Sequence changes in an antibody Fv modelled against UPF0102 protein Cag_1992

The starting design is an antibody Fv that cannot be placed with confidence on its target, UPF0102 protein Cag_1992 from Chlorobium chlorochromatii. All structures and outcomes here come from computation, not from experiment.

Target sequence: MNPPNSTCELGRQGEALAATYLQNEGYQILERNYRFRHNEIDLIALDGSTLCFVEVKARLSNKAGSPLDAVTVAKQREIIRAAQAYLTFSGQECDCRFDVIGVNVHAMHEARISSFTIEHIKDAFWVEQ

Starting design: VH: QVQLVQSGAEVKKPGASVKVSCKASGYTFTSFKINWMRQAPGQGLEWMGWIQLYNGKATYADKFQGRVTFTLDTSISTAYMELSRLRSDDTAVYYCARYSRDEDDKDVLKEIWGQGTLVTVSS VL: DVVMTQSPLSLPVTLGQPASISCRSSQSLLRGFTFNVLHWYLQKPGQSPQLLIYLASFRASGVPDRFSGSGSGTDFTLKISRVEAEDVGVYYCMQQVNGTQTFGQGTKLEIK

In silico complex, binder last:
């Protein structure tokens, strides 16, 4: 079985799995791959009345540590900028949360993720005042 | 492709109500909001409020609080603005508008406006 | 309430010359230390308003690069580098800080 040719394809599949995971947990997906200028958010979802901005990290097997460790300060700033643009144009005045979802890939079948686990870190980082 | 088509002109007497519709076409009726504005003859633009499409929650400008109601019918992709206890100074063109992204360059914002609905309030 | 004040209110301009419109707000329009939530609109005669500039400096879809926006905090400027006949109309600034919106009074641009 051939591995994926790029981290981009693994990331795309991981984002789809994360979206399905959130839907199964009762979240409402509002946006996928939201962009503003050169800033991007993988998923925007409602957890009840809380608006969640989600970064997804897909990674191969037994990697130790938190998926949050893979989200750099620069990436956090990028997500925060895109979130503030989203809030401006959506008119949201609700509580917001920044989450990280790790998709830990255990097996591939015909270049598709066939076995995985989800690690969902709620409130993983926040906007400094 | 995205269009907002508003209902036709209305003539009303003071004390009546008016309900203006704003029908969306060419897009998914999703996580955007609809803004409502008005413009009295010879005057500037005035914001009345907005409604969020995904949850139906509305915010009203203080001036209109208690007289205006925004509603949605998602089955026909239509937003409504109802203004009650009309006065002669409510004579205006009423607009709905929403933000969208450019289909060719998703980093670029655009805003779609309805054609406007003239409401005339006269005795 | 955020008060938006435009100047001038009437702006006669010779074709091909630059034009500049000022907008001042009673409060800072900087949201979250990131964006100045100030937009510019043009309403051409007989038409619905159209978005020109959003978040103080970004051009909306289809807006020519002769239009530019600048400013921060409470003072903002719209510039047209070379006025064309199609630029005639009323220009409005609009703030959207804190989720409510306020338009300026409008600036009527006319060709001399």
């Amino acid at each position: 079985m051939n591995p994926p040719n790029s981290t981009c394809e693994l990331g795309r599949q991981g984002e789809a799995l994360a979206a399905t995971y959130l839907q199964n947990e009762g979240y409402q997906i509002l946006e996928r791959n939201y962009r503003f200028r050169h800033n991007e958010i993988d998923l925007i979802a409602l957890d009840g009345s809380t608006l969640c901005f989600v970064e997804v990290k897909a990674r191969l097997s037994n990697k130790a540590g938190s998926p949050l460790d893979a989200v750099t300060v620069a990436k956090q700033r990028e997500i925060i900028r895109a979130a503030q643009a989203y809030l401006t144009f959506s008119g949201q005045e609700c509580d917001c949360r920044f989450d990280v979802i790790g998709v830990n890939v255990h097996a591939m079948h015909e270049a598709r993720i066939s076995s995985f686990t989800i690690e969902h870190i709620k409130d993983a980082f926040w906007v400094e005042q | 492709q995205v269009q907002l088509v508003q209902s036709g002109a209305e003539v009303k007497k003071p004390g009546a109500s008016v309900k203006v519709s704003c029908k969306a076409s060419g897009y998914t009726f999703t996580s955007f909001k609809i803004n409502w504005m008005r413009q009295a003859p010879g005057q500037g633009l005035e914001w009345m409020g907005w409604i969020q499409l995904y949850n139906g929650k509305a915010t009203y400008a203080d001036k209109f609080q208690g007289r205006v109601t925004f509603t949605l019918d998602t089955s026909i992709s239509t937003a409504y603005m109802e203004l009650s206890r009309l006065r002669s100074d409510d004579t205006a063109v009423y607009y709905c508008a929403r933000y969208s992204r450019d289909e060719d360059d998703k980093d670029v914002l655009k805003e779609i406006w309805g054609q406007g609905t003239l409401v005339t309030v006269s005795s | 309430d955020v008060v938006m004040t435009q100047s001038p209110l009437s702006l006669p301009v010779t074709l091909g010359q630059p034009a500049s419109i000022s907008c001042r707000s009673s409060q800072s329009l900087l949201r979250g230390f990131t964006f100045n939530v100030l937009h510019w609109y043009l309403q051409k005669p007989g038409q619905s308003p159209q978005l020109l500039i959003y978040l103080a400096s970004f051009r909306a879809s289809g807006v020519p690069d002769r239009f530019s926006g600048s400013g921060s905090g409470t003072d903002f400027t719209l510039k047209i580098s070379r006025v064309e006949a199609e630029d005639v109309g009323v220009y409005y600034c609009m703030q959207q800080v804190n989720g409510t919106q306020t338009f300026g009074q409008g600036t009527k641009l006319e060709i001399k």

Binder residues are marked HC (heavy chain) or LC (light chain), and unmarked residues belong to the target. Numbering is sequential along each chain.

Mutant 1. LC V97→L enlarges a CDR-L3 side chain whose starting contacts are uncertain. The change is predicted to improve binding greatly and is carried forward. The leucine makes no lasting contact with the target, so it may act indirectly, perhaps by shaping the loop.

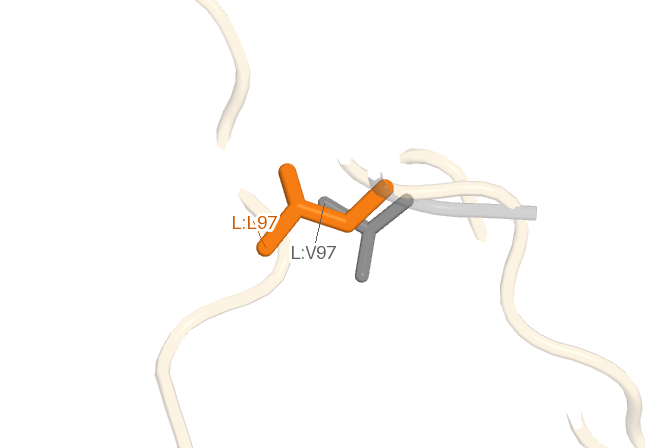
LC V97→L, with the old side chain gray and the new one orange; target residues, blue in other close-ups, are too distant to be drawn. Only one of the repeated predictions is pictured each time, with dashes for its possible hydrogen bonds; the discussion ignores those that don't recur across predictions.

Mutant 2. HC Y54→H replaces a CDR-H2 tyrosine that rests against target L30, L46 and Q92 and hydrogen-bonds to Q92. The mutant ranks worse. It has no reliable placement, which suggests that the smaller, more polar ring covers the two leucines poorly.

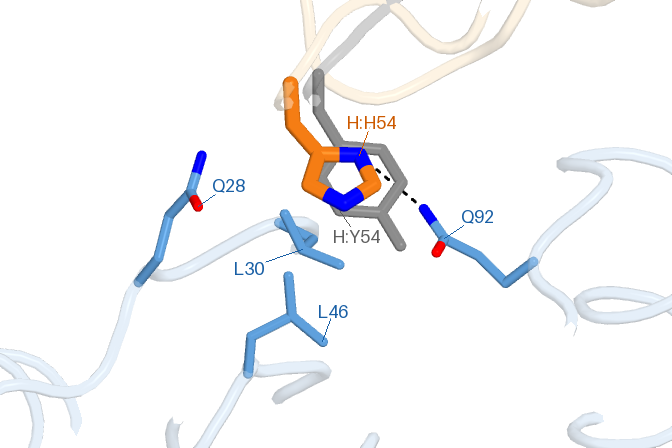
HC Y54→H with target Q28, L30, L46 and Q92.

Mutant 3. HC K33→N shortens a CDR-H1 lysine that hydrogen-bonds to the target T88 backbone and lies against S90 and G91. Predicted binding is essentially unchanged. Asparagine bonds to the S90 backbone instead, probably an even exchange.

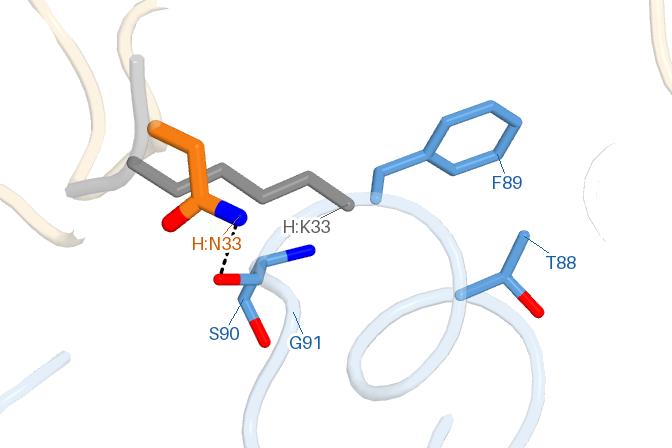
HC K33→N with target T88, F89, S90 and G91.

Mutant 4. HC K33→Y puts a ring in place of the same lysine, beside target T88, S90 and G91. It ranks about level with the best design so far. Tyrosine lies over F89, S90 and G91, and this packing may offset the lost hydrogen bond.

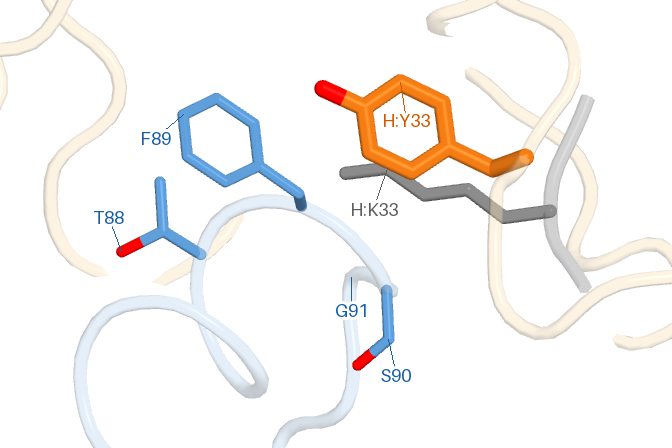
HC K33→Y with target T88 through G91.

Mutant 5. HC F29→R changes a CDR-H1 phenylalanine with no consistent target contact. The mutant is expected to be a weaker binder. Arginine forms a salt bridge with target E31, but HC K33 slips off S90 and G91, and HC Y54 leaves L46. The phenylalanine may support the loop from within.

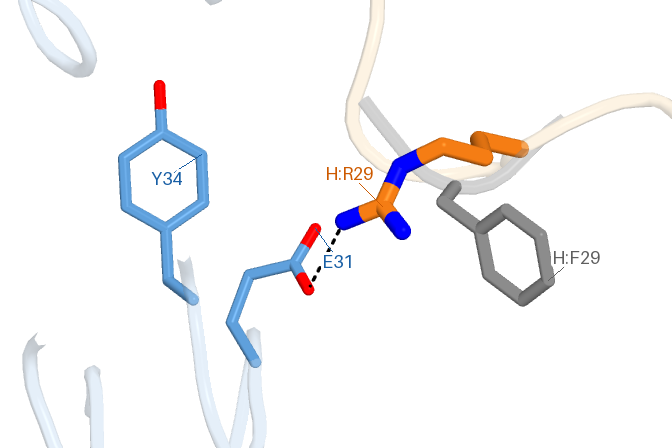
HC F29→R with target E31 and Y34.

Mutant 6. HC K33→L, HC Y54→E and LC G99→R come together. The lysine touches target T88, S90 and G91, the tyrosine covers L30, L46 and Q92, and the glycine grazes E93. The ranking hardly moves. Leucine retains S90, glutamate finds no steady partner, and arginine lies against E93, bonding to it through its own backbone. Gains there may balance the loss of the tyrosine.

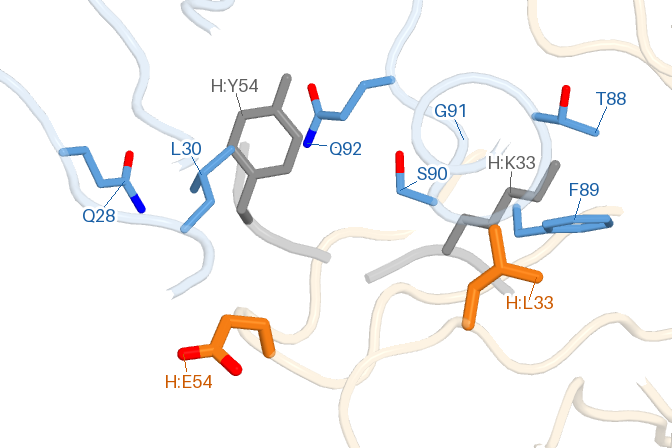
HC K33→L and HC Y54→E with target Q28, L30 and T88 through Q92.

Mutant 7. LC T34→E replaces a CDR-L1 threonine that sits against target R81 and Q84. This mutant ranks better and becomes the best design so far. Glutamate stays against R81 and adds a salt bridge to it. Charge pairing may contribute, as may removal of the branched threonine.

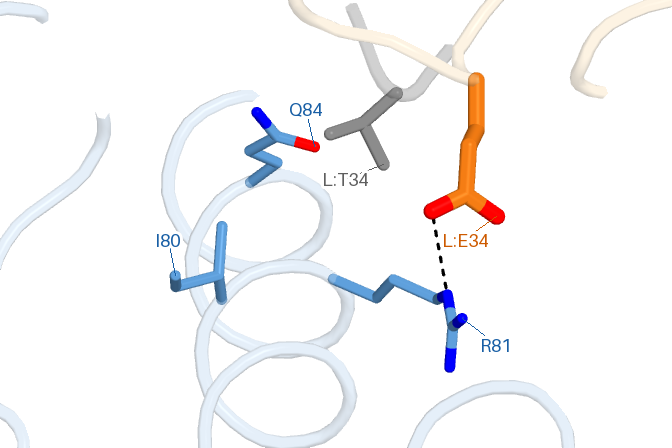
LC T34→E with target I80, R81 and Q84.

Mutant 8. HC S31→K, HC K33→N and HC D107→Q are combined. The serine hydrogen-bonds to target E31, the lysine contacts S90 and G91, and the aspartate pairs with R35 and leans on R37. The set is predicted to impair binding severely. No dependable pose remains. Added positive charge and a lost acid may suit this arginine-rich site poorly, but no single change can be blamed.

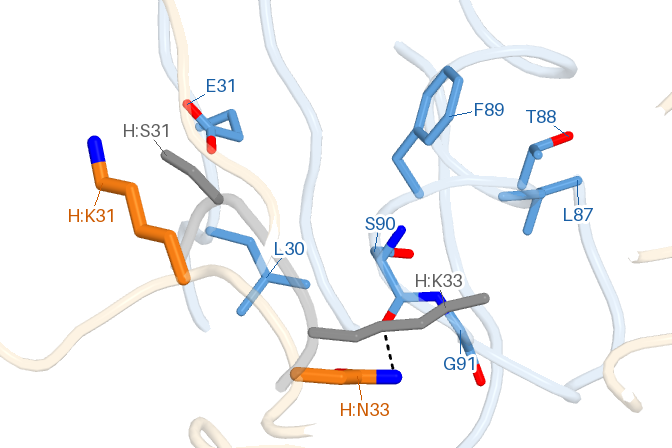
HC S31→K and HC K33→N with target L30, E31 and L87 through G91.

Mutant 9. HC D107→H alone replaces the CDR-H3 aspartate that forms a salt bridge with target R35 and touches R37. A weaker binder is expected. Histidine contacts both arginines and hydrogen-bonds to R35 and the R37 backbone, but these neutral interactions apparently cannot replace the negative charge.

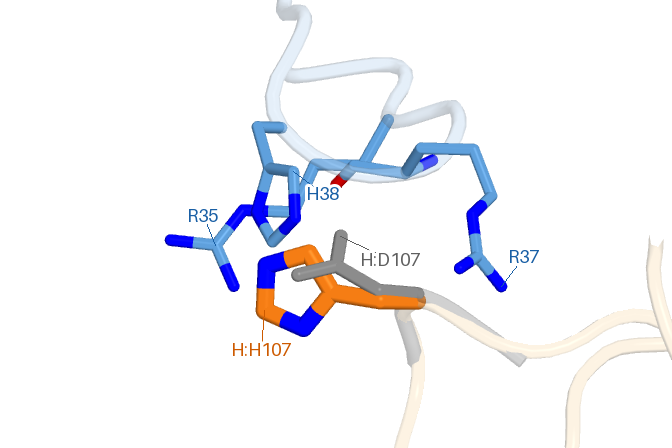
HC D107→H with target R35, R37 and H38.

Mutant 10. LC E34→G removes the side chain paired with target R81. Predicted binding stays about the same, and the glutamate is retained. Glycine has no lasting target contact, so the salt bridge appears dispensable. New CDR-H1 contacts with Q28, E31 and Y86 may compensate, or the earlier gain may owe something to losing threonine.

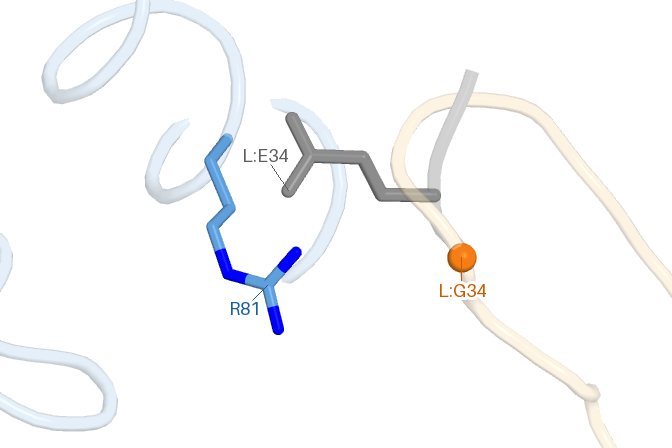
LC E34→G with target R81.

Mutant 11. HC F32→V shrinks a CDR-H1 residue that lies against target F89. The mutant ranks slightly worse. Valine makes no steady contact, probably because it is too short to reach the target ring.

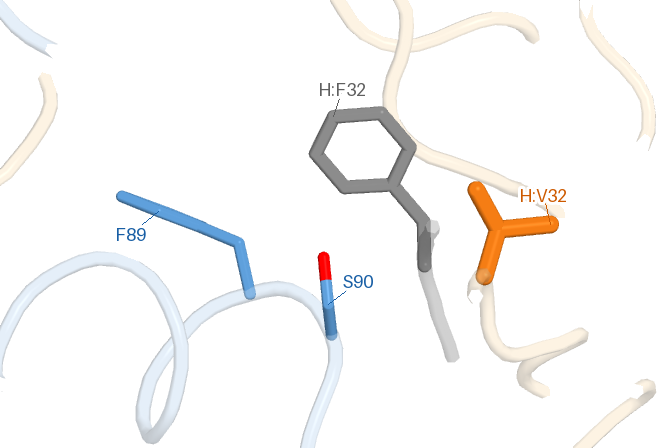
HC F32→V with target F89 and S90.

Mutant 12. HC F32→W enlarges the same neighbor of target F89. The change is predicted to impair binding. Tryptophan reaches Y34, F89 and S90 and hydrogen-bonds to E31, yet HC W50 loses Q92 and LC R31 loses its salt bridge with E93. The bulkier ring may shift the surrounding interface.

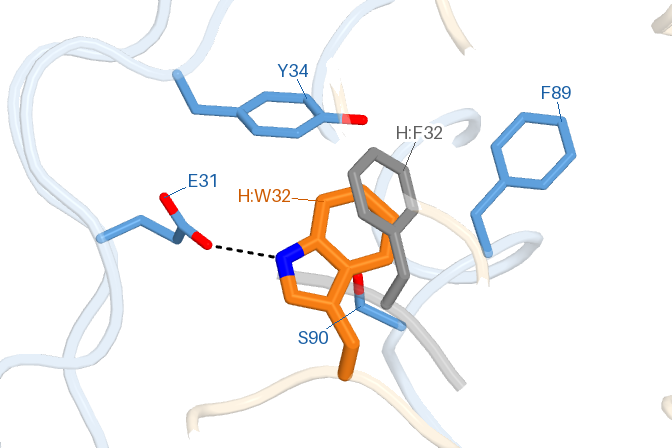
HC F32→W with target E31, Y34, F89 and S90.

Mutant 13. HC T30→N, HC Q52→L and LC F58→Y are made together. The threonine brushes target L30 and E31, the glutamine skims S90 through Q92, and the phenylalanine rests on R37. The combination ranks worse. Asparagine has no stable contact, leucine meets G91, and tyrosine covers F36 and R37. Lost hydrogen bonds to the G91 and R35 backbones may account for the decline, though the responsible change is not isolated.

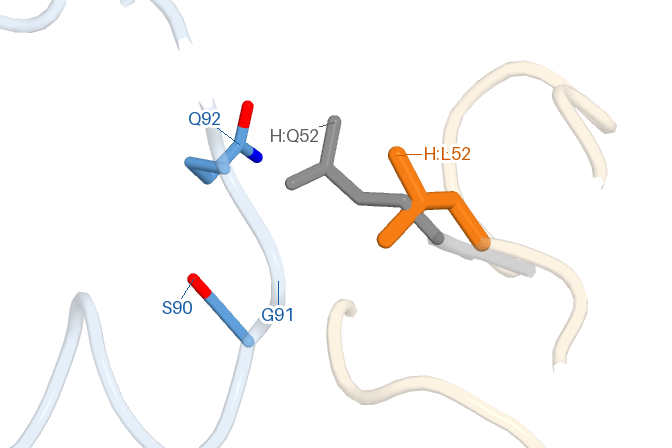
HC Q52→L with target S90, G91 and Q92.

Mutant 14. HC K33→N, HC K106→E and LC G32→Q replace, in order, a residue engaging target S90 and G91, one grazing R35 and one grazing Q84. The mutant is expected to be a weaker binder. All three new residues make only glancing contacts, and the glutamate forms no salt bridge with R35. Contacts lost elsewhere, with T88, Q92 and E93, may explain the result.

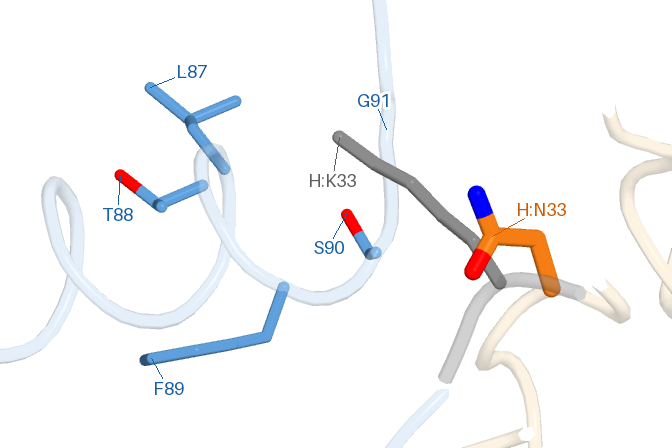
HC K33→N with target L87 through G91.

Mutant 15. LC R31→T removes a CDR-L1 arginine that hydrogen-bonds to target T88 and pairs with E93. There is little difference in rank. Threonine touches and hydrogen-bonds to Q84, while LC F33 settles against I80, Q84 and L87, plausibly making up for the loss.

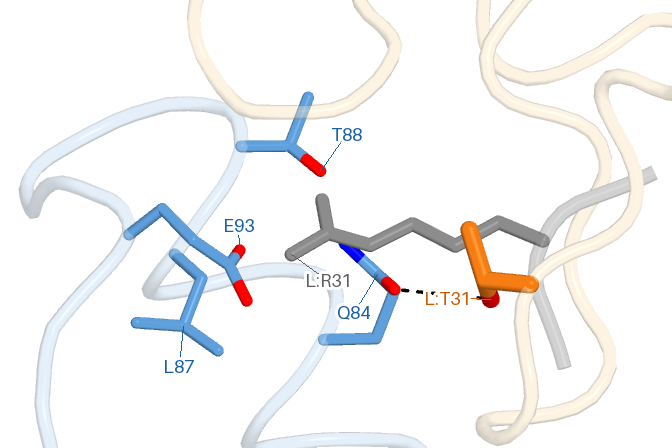
LC R31→T with target Q84, L87, T88 and E93.

Mutant 16. HC Y99→F, LC F33→N and LC F58→Y alter rings that respectively lie against target F89, brush R77 and rest on R37. Together they are predicted to improve binding, and all three are carried forward. HC F99 keeps F89, LC N33 grazes Q129, and LC Y58 keeps R37 while adding a hydrogen bond to R81. That bond may help, but mutant 13 carries the same tyrosine and ranks worse, so the credit stays with the set.

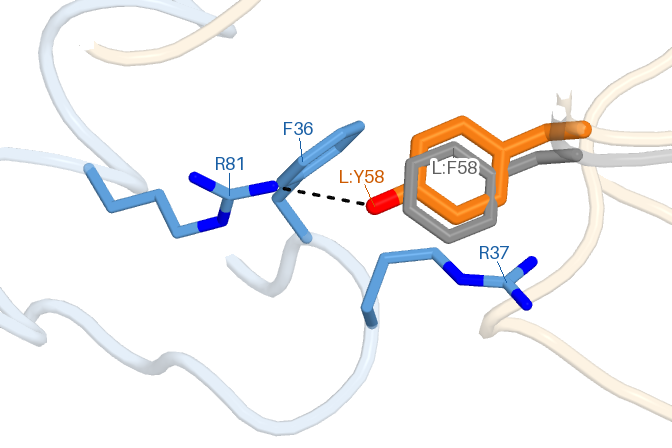
LC F58→Y with target F36, R37 and R81.

Mutant 17. HC T30→N, HC S100→G and LC N98→Q change three loop residues without persistent target contacts. The mutant ranks alongside the best design so far. Of the new residues, only glutamine reaches the target, lightly at E93, which may explain why so little changes.

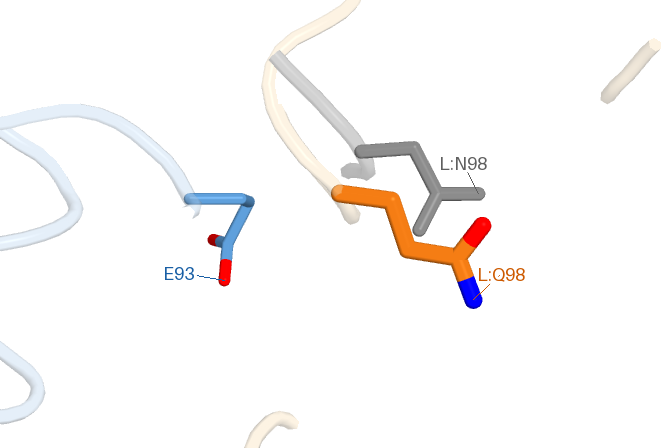
LC N98→Q with target E93.

Mutant 18. HC T30→N, HC K33→P and LC Q96→N are combined. The threonine has no steady partner, the lysine bonds to the target backbone at L87, T88, F89 and G91, and the glutamine bonds to the T88 backbone. Predicted binding is again about equal. HC N30 grazes E31, proline touches only S90, and LC N96 preserves the T88 bond. New contacts from HC S31 to L30 and E31 may offset those lost with the lysine.

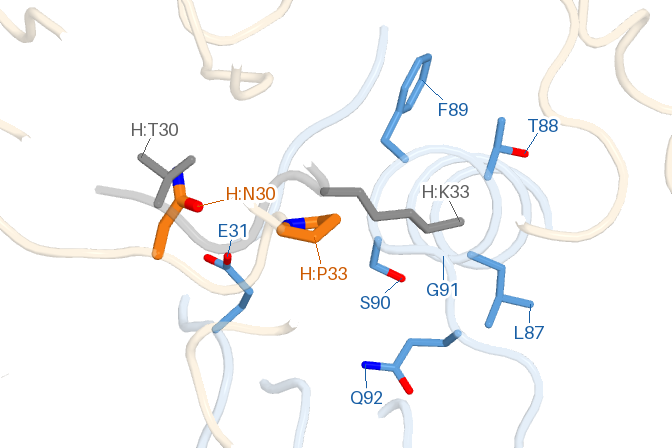
HC K33→P and HC T30→N with target E31 and L87 through Q92.

The best design overall is mutant 16, which carries HC Y99→F, LC F33→N, LC T34→E, LC F58→Y and LC V97→L. It ranks far better than the starting design, and its interface is predicted with moderate confidence.

Final design: VH: QVQLVQSGAEVKKPGASVKVSCKASGYTFTSFKINWMRQAPGQGLEWMGWIQLYNGKATYADKFQGRVTFTLDTSISTAYMELSRLRSDDTAVYYCARFSRDEDDKDVLKEIWGQGTLVTVSS VL: DVVMTQSPLSLPVTLGQPASISCRSSQSLLRGNEFNVLHWYLQKPGQSPQLLIYLASYRASGVPDRFSGSGSGTDFTLKISRVEAEDVGVYYCMQQLNGTQTFGQGTKLEIK

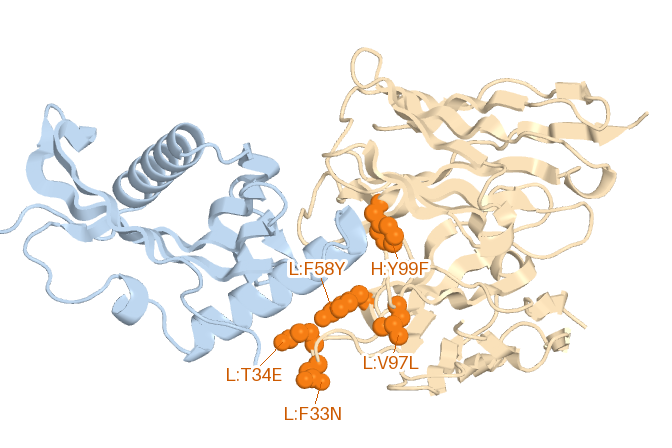
The final complex, with the target pale blue, the binder pale orange and side chains that differ from the start as orange spheres.

The predictions favor a binder that surrounds target F89 with nonpolar or aromatic side chains, here HC F32, HC F99, HC L109, LC H39 and LC L55. Size matters at HC 32, where phenylalanine ranks above both valine and tryptophan. A second patch, target L30 and L46, suits tyrosine at HC 54, although glutamate is tolerated alongside other changes.

Around the target arginines, the predictions favor acids and hydrogen-bonding groups, most clearly aspartate at HC 107 opposite R35. LC Y58 meets R37 and R81, and LC E34 pairs with R77 and R81, though glycine serves about as well there in an earlier design. HC 33 accepts varied side chains despite its many contacts, and LC 31 accepts threonine. Away from direct contact, leucine is favored at LC 97 and phenylalanine at HC 29. The changes to avoid are histidine at HC 54, loss of the charge at HC 107, a resized HC 32 and arginine at HC 29, even where they bring new contacts.